The nanobody in this run covered a patch of loops, with adjoining strand and helix, on a bacterial dinitrogenase iron-molybdenum cofactor biosynthesis domain-containing protein. That surface included the target's N-terminus and mixed charged side chains with hydrophobic ones and exposed backbone. The structures and every effect on binding described here were computed, and none was measured.

Target sequence: MKVCIPVQENKGLESIAYNHFGSAPFFLIYDLESEQIKVIENEDLHHAHGMCQPLKALGGEMVDAILVGGIGAGALMKLSNQGIKAYRVANETVLKNIERLKRNELAEFSMNNSCDHHDCGH

Starting nanobody: QVQLVESGGGLVQAGGSLRLSCAASGYIDSIYKMGWYRQAPGKERELVAGIWWSDGNTYYADSVKGRFTISRDNAKNTVYLQMNSLKPEDTAVYYCAAKFLSPYNKTYWGQGTQVTVSS

Backbone model:
Amino acid sequence: MKVCIPVQENKGLESIAYNHFGSAPFFLIYDLESEQIKVIENEDLHHAHGMCQPLKALGGEMVDAILVGGIGAGALMKLSNQGIKAYRVANETVLKNIERLKRNELAEFSMNNSCDHHDCGH
Amino acid sequence: QVQLVESGGGLVQAGGSLRLSCAASGYIDSIYKMGWYRQAPGKERELVAGIWWSDGNTYYADSVKGRFTISRDNAKNTVYLQMNSLKPEDTAVYYCAAKFLSPYNKTYWGQGTQVTVSS
Repeated sequence: MKVCIPVQENKGLESIAYNHFGSAPFFLIYDLESEQIKVIENEDLHHAHGMCQPLKALGGEMVDAILVGGIGAGALMKLSNQGIKAYRVANETVLKNIERLKRNELAEFSMNNSCDHHDCGH
Repeated sequence: QVQLVESGGGLVQAGGSLRLSCAASGYIDSIYKMGWYRQAPGKERELVAGIWWSDGNTYYADSVKGRFTISRDNAKNTVYLQMNSLKPEDTAVYYCAAKFLSPYNKTYWGQGTQVTVSS
């Protein structure tokens, strides 16, 4: 299982999970099987309204899940169409949130509880 | 151990249909995804269709949308792939995959089943 965790600063597994997917400057990609970490810059950070490209923001990385404090409905829909789920996390370390994911303790975002329709994708 | 048993492959003419099935058996506590991948000669294995086990949400590669339908039977830990309007470019070995979150975060693969679409 590969997961993406939006972060403000790259501090590896000690990075704090970020509150919003679309405005995160970095994505930490963690492979639960290999335990390898990759950090990428958000290529969609300064998109025009209605031009959200969440798959471009991931830089072509194929992930199973996003761990984030909030995500816009448009981004959530586009990711869901590619088999990517988003899970809600608090402002805790990436490591702690990965452990909670393994224990099935994270709530999934749905279209009814996403953050804001204007973040990504009309 | 986990075993994936695939069935339903074969030879079919273009425009025809096939139905694949894949059953997961053994120690199957925490499947979070099951799906189908395919690999044509000289190409990389690619996603065809998948389903999230918790809620039944389905997803498809663009090349098969509207022609293929994935479905599941939760009681049997089985997925089905209904393949309609088959094209010669659908010719490949089709692999079932089951993904487990716990205890080892593993992906298990079937042995593959050949699908050949003749023009």

Residues are numbered sequentially along each chain, not by an antibody scheme. In the starting model, the target's Asp64 formed salt bridges with the binder's Lys33 (CDR1) and Lys99 (CDR3), while binder Tyr32 lay against target Met1 and Asp64. From CDR2, Trp52 covered target Gly83 and Lys85, Asp55 paired with that lysine, and Tyr59 rested on target Gln82 and Gly83. Lys33 and Trp52 also hydrogen-bonded to the Gly83 backbone. In CDR3, Leu101 met target Met1 and Asn105 met target Leu32. This design was the first baseline, meaning the best so far, on which each variant was built and against which it was judged.

Y32N + N57G, in CDR1 and CDR2, gave a predicted loss. The binder's Tyr32 had leaned on target Met1 and Asp64, whereas Asn57 had only grazed target Lys85, and the variant could not be placed reliably. Losing the aromatic ring seems the likelier cause, but a new glycine can also loosen a loop, and the mutations were not separated.

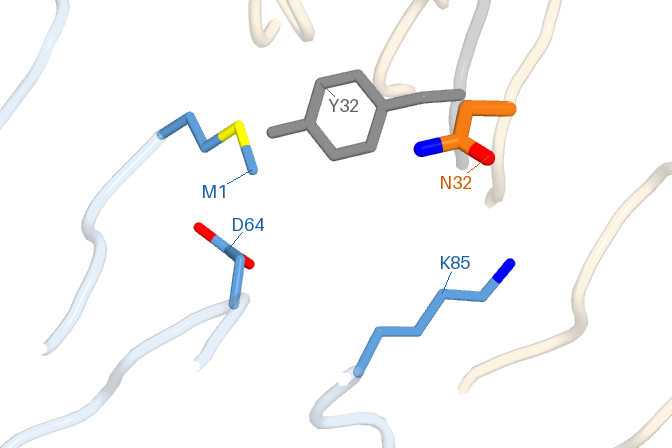
Close-up of Y32N near target Met1, Asp64 and Lys85, with the old side chain gray, the new one orange and the target's residues blue. The close-ups each come from a single predicted structure, whose polar contacts are dashed; the text goes by what most predictions agree on, which may be fewer bonds.

D55Q, in CDR2, came out as a predicted loss. The binder's Asp55 had formed a salt bridge with target Lys85 while sitting close to the like charge of target Glu108. With glutamine there, no convincing complex emerged. A neutral amide would remove both the attraction and the repulsion, so the attraction was probably worth more.

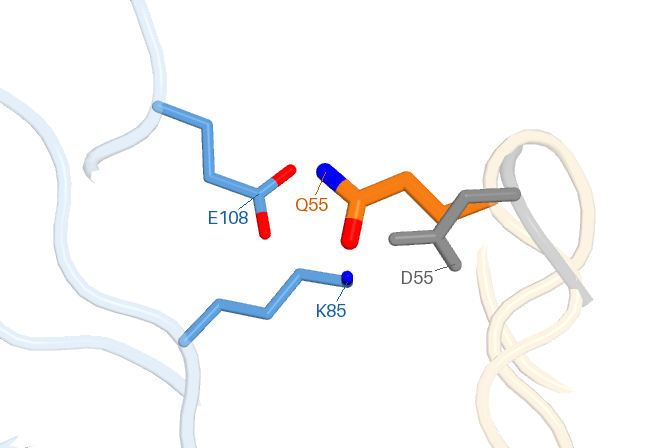
Close-up of D55Q with target Lys85 and Glu108, the variant laid onto the earlier design's pose.

W52F, also in CDR2, produced a predicted gain. Phenylalanine gave up the tryptophan's hydrogen bond to the backbone of target Gly83, but it kept contact with Gly83 and Lys85 and added Ile84. Elsewhere, binder Tyr32 acquired a hydrogen bond to the backbone of target Asp64, and Lys33 and Lys99 settled against that aspartate. The smaller ring may have let the whole face seat more closely. This variant became the baseline.

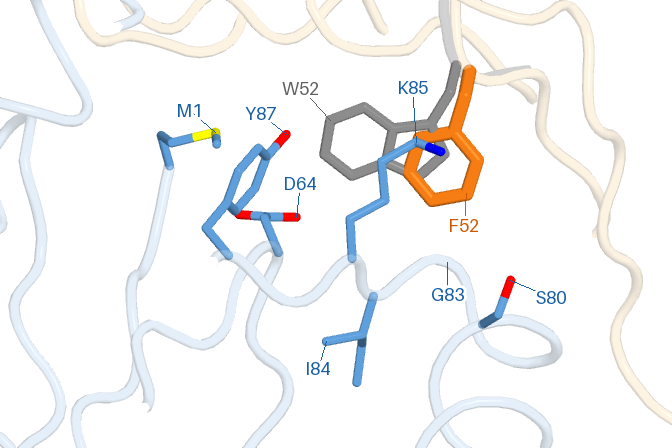
Close-up of W52F among target residues including Gly83, Ile84 and Lys85.

With K99E, in CDR3, the predicted loss was large. The binder's Lys99 had lain against target Asp64 and formed a salt bridge with it, and the glutamate variant had no dependable binding mode. Reversing the charge would set one carboxylate beside another, which plausibly explains the result, though it did not show that a positive charge was required.

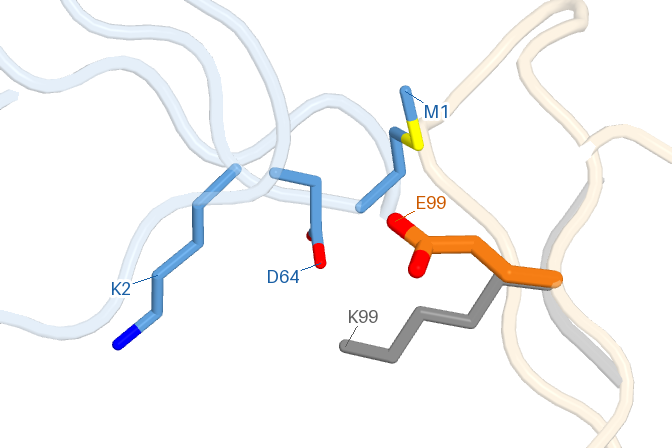
Close-up of K99E with target Met1, Lys2 and Asp64, the variant laid onto the earlier design's pose.

K33S + S54F, in CDR1 and CDR2, also brought a large predicted loss. The binder's Lys33 had tied together separate target loops, pairing with Asp64 and hydrogen-bonding to the Gly83 backbone, while Ser54 had made no consistent contact. The variant's position was left uncertain. Serine is uncharged and too short to bridge those loops, although the new bulk at 54 may have contributed as well.

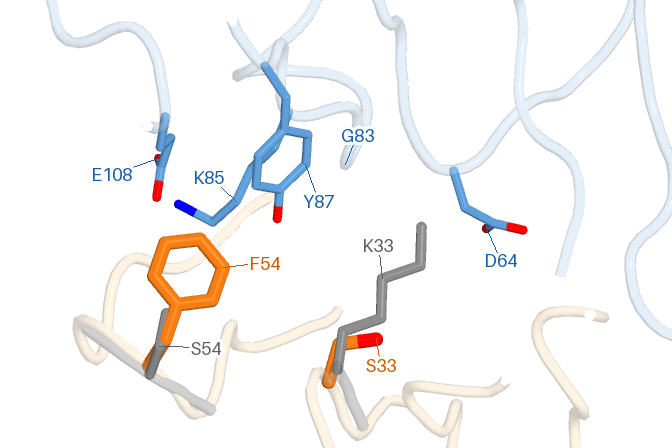
Close-up of K33S + S54F with target Asp64, Gly83, Lys85, Tyr87 and Glu108, the variant laid onto the earlier design's pose.

Y59N, in CDR2, led to a large predicted loss. In the baseline, the binder's tyrosine spread across target Asn81, Gln82 and Gly83, where a helix ends and turns into a loop. With asparagine, the model found no arrangement it could trust. A short amide presumably could not replace a flat ring lying over that turn.

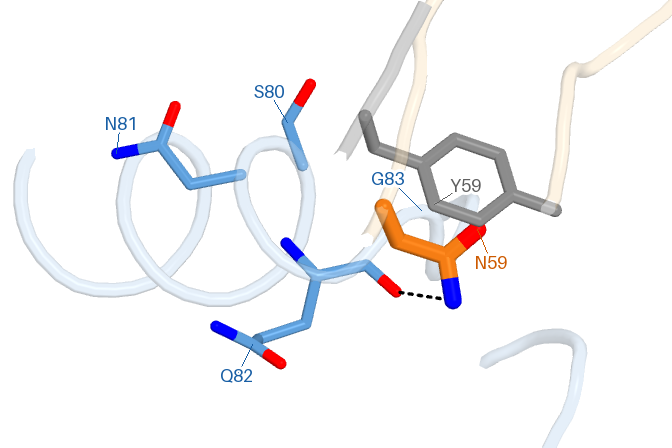
Close-up of Y59N with target Ser80, Asn81, Gln82 and Gly83.

For N105W, in CDR3, the outcome was a predicted gain. Asparagine had touched only target Leu32, whereas tryptophan also reached the target's helical Leu101 and Lys102. Leucines and the aliphatic stem of a lysine suit a broad indole ring, so the added nonpolar contact is a reasonable explanation. The binder's own Leu101 lost touch with target Leu101, while binder Tyr32 gained contact with target Lys85 and binder Lys99 with target Met1. The new baseline carried W52F + N105W.

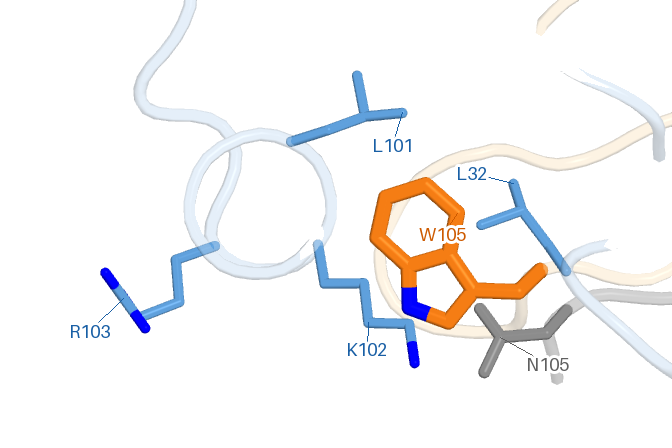
Close-up of N105W with target Leu32, Leu101, Lys102 and Arg103.

Y32F, in CDR1, registered a predicted loss. Phenylalanine still lay against target Met1 and Lys85, but the tyrosine's hydrogen bonds to the backbone of Asp64 and Lys85 were gone. Since the two side chains differ only by a hydroxyl, this was a clean comparison, and it suggested that the polar tip contributed something beyond the ring.

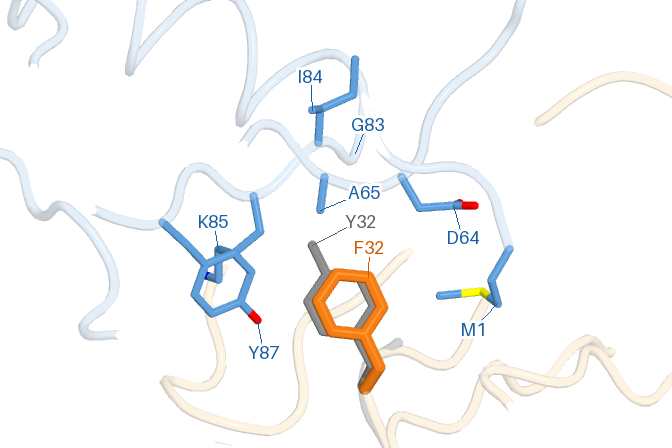
Close-up of Y32F among target residues including Met1, Asp64 and Lys85.

F52N + Y59F, both in CDR2, resulted in a large predicted loss. Between them, the original rings had covered the target from Asn81 to Lys85, and the variant did not dock convincingly. One mutation removed the ring over target Gly83, Ile84 and Lys85, and the other removed only a hydroxyl. The first was chemically more drastic, but the loss could not be assigned to either alone.

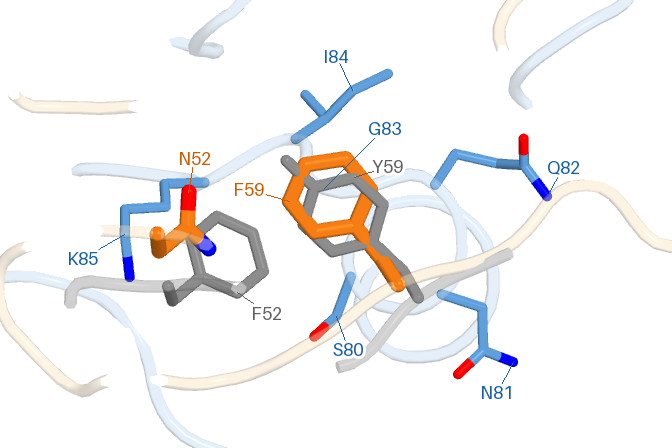
Close-up of F52N + Y59F along the target stretch from Ser80 to Lys85.

F52Y, at the same CDR2 position, caused a large predicted loss. The binder's Phe52 had fitted against target Gly83, Ile84 and Lys85, yet adding a hydroxyl left the complex poorly defined. The contacts did not reveal why. Size alone seemed insufficient, since the bulkier tryptophan had been accommodated at the start, so perhaps a hydroxyl at the ring's tip had neither room nor a partner.

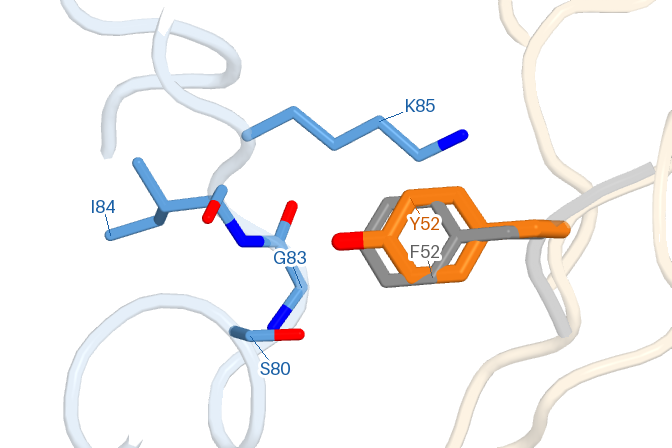
Close-up of F52Y with target Ser80, Gly83, Ile84 and Lys85.

K106L, in CDR3, left predicted binding essentially unchanged. The binder's Lys106 had rested against target Glu33 without forming a salt bridge, and leucine made the same contact. In this baseline, an aliphatic chain apparently served about equally well with or without a charge. The mutation was not kept.

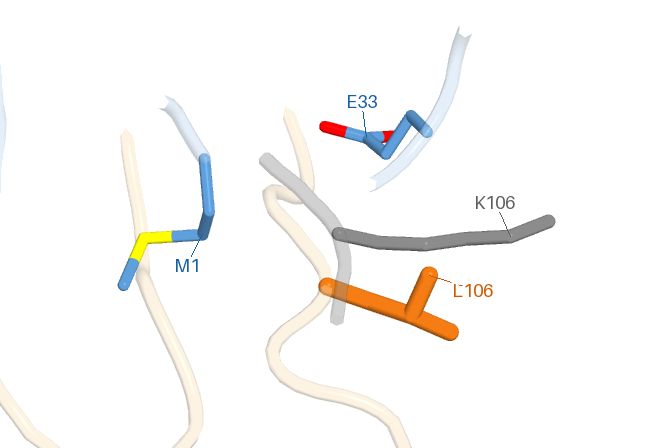
Close-up of K106L with target Met1 and Glu33.

Y59W, in CDR2, incurred a large predicted loss. Tryptophan touched the same target residues as tyrosine, namely Asn81, Gln82 and Gly83, so the contacts offered no explanation. The site may be sensitive to the ring's exact shape or to the hydroxyl, and being aromatic was evidently not enough.

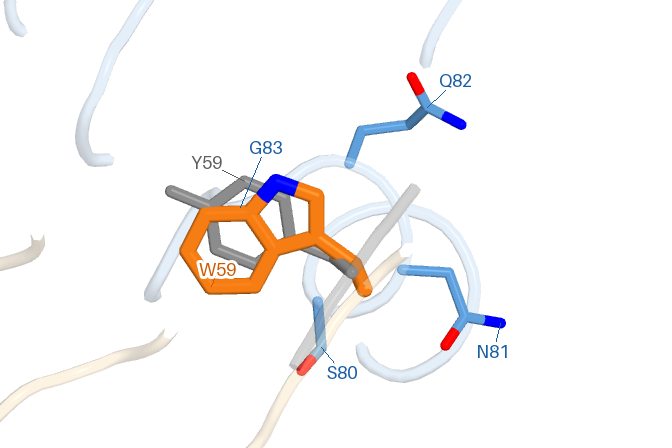
Close-up of Y59W with target Ser80, Asn81, Gln82 and Gly83.

From Y32G, in CDR1, came a large predicted loss. Glycine removed both the ring that met target Met1 and Lys85 and the hydroxyl available to the target's backbone, and no credible complex remained. It may also have made the loop more flexible. Set beside the milder loss with phenylalanine, the result suggested that ring and hydroxyl each did part of the work.

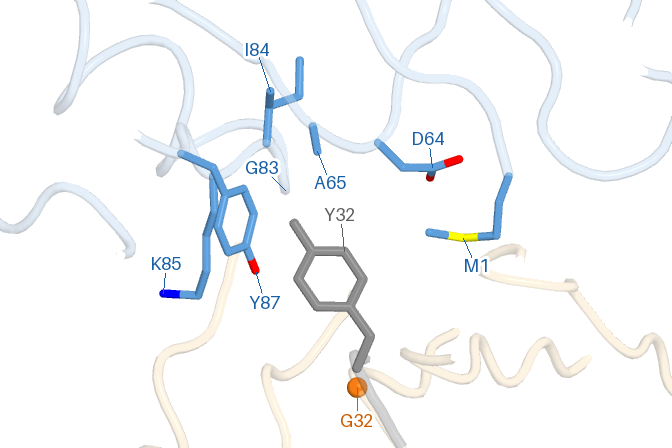
Close-up of Y32G among target residues including Met1, Asp64 and Lys85, the variant laid onto the earlier design's pose.

Y59S, in CDR2, showed a large predicted loss. Serine offered a hydroxyl but none of the tyrosine's reach across target Asn81, Gln82 and Gly83, and the binder's placement became unreliable. With asparagine, tryptophan and serine all faring badly, this position appeared to need a close match to the shape of tyrosine.

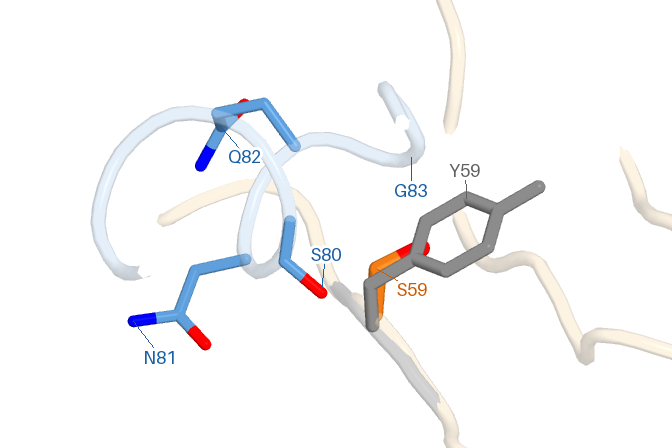
Close-up of Y59S with target Ser80, Asn81, Gln82 and Gly83, the variant laid onto the earlier design's pose.

K99L + Y104M, both in CDR3, yielded a predicted gain. Leucine kept the lysine's contacts with target Met1 and Asp64 but gave up the salt bridge, and Met104 just brushed target Glu33, where the tyrosine had found no steady partner. Around them the interface shifted. Binder Trp105 made a main-chain hydrogen bond with the backbone of target Met1, binder Lys106 formed a salt bridge with Glu33, and binder Tyr32 hydrogen-bonded to target Tyr87. In exchange, Tyr32 lost its bond to the Asp64 backbone and its packing against Lys85, and Trp105 left target Leu101.

Neither mutation could be credited alone. Still, the salt bridge from position 99 was dispensable in this setting, which suggested that the earlier trouble with glutamate came mainly from placing a negative charge beside Asp64. Both mutations joined the baseline.

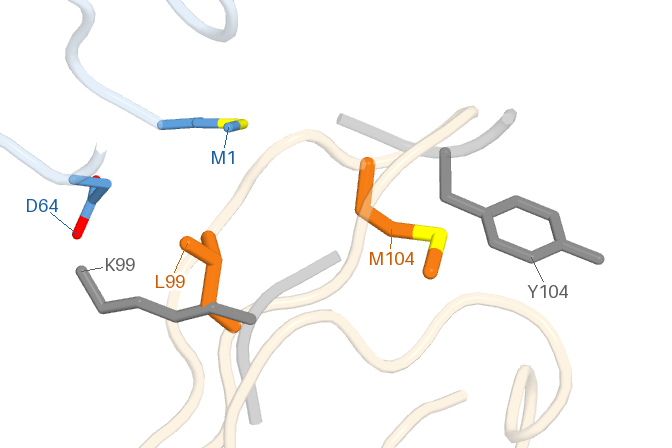
Close-up of K99L + Y104M with target Met1 and Asp64.

L101I, in CDR3, ended in a predicted loss. The binder's Leu101 had nestled against target Met1, whereas isoleucine held no consistent contact with the target. The two are equally large and similarly hydrophobic, so branching closer to the backbone probably kept isoleucine from reaching the methionine.

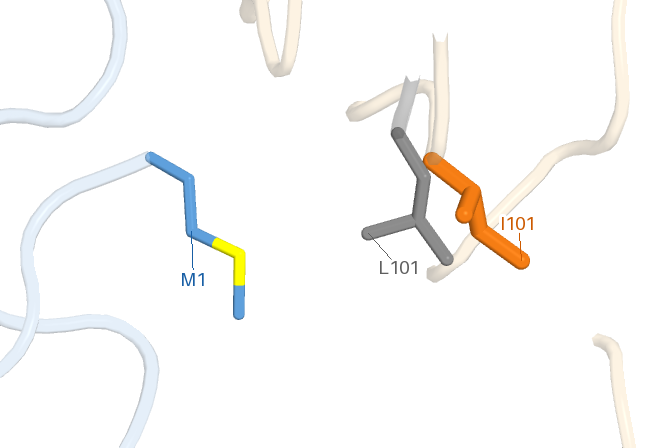
Close-up of L101I with target Met1.

The best design overall therefore carried W52F + K99L + Y104M + N105W. It showed a large predicted gain over the start and had a confidently modelled interface, in which framework Leu47 also touched target Gln82.

Final nanobody: QVQLVESGGGLVQAGGSLRLSCAASGYIDSIYKMGWYRQAPGKERELVAGIFWSDGNTYYADSVKGRFTISRDNAKNTVYLQMNSLKPEDTAVYYCAALFLSPMWKTYWGQGTQVTVSS

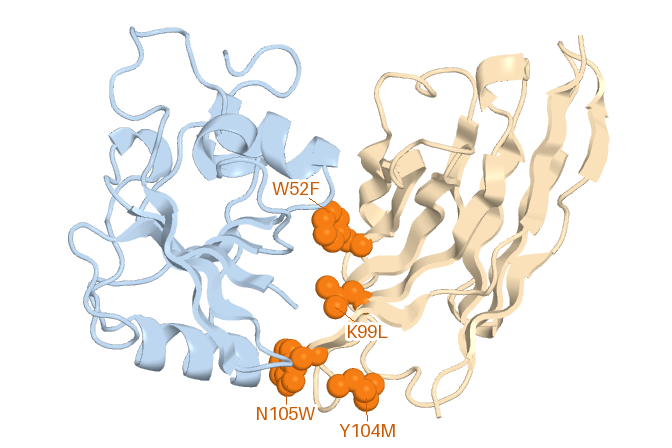
The whole final complex, with the target pale blue, the binder pale orange and the side chains that differ from the start shown as orange spheres.

Taken together, the predictions favored a binder that laid well-fitted aromatic rings over the target's Asn81 to Lys85 stretch, with phenylalanine at binder position 52 and tyrosine at 59. They favored nonpolar surface around target Met1, supplied by leucine at 101, by a tryptophan at 105 that extended to target Leu32 and Lys102, and by a tyrosine at 32 whose hydroxyl could also hydrogen-bond. Leucine at 99 fitted here too, though it was tested only alongside methionine at 104. Among the charges, the models supported aspartate at 55 facing target Lys85 and, less directly, lysine at 33 facing target Asp64. Lysine at 106 ended up paired with target Glu33, but had been replaceable before that bridge formed.

The changes to avoid, by these predictions, were a negative charge at 99, a neutral amide at 55, small side chains at 32 or 59, and probably at 33 and 52 as well. Even conservative swaps were disfavored where the fit was specific, including phenylalanine at 32, tyrosine at 52, tryptophan at 59 and isoleucine at 101.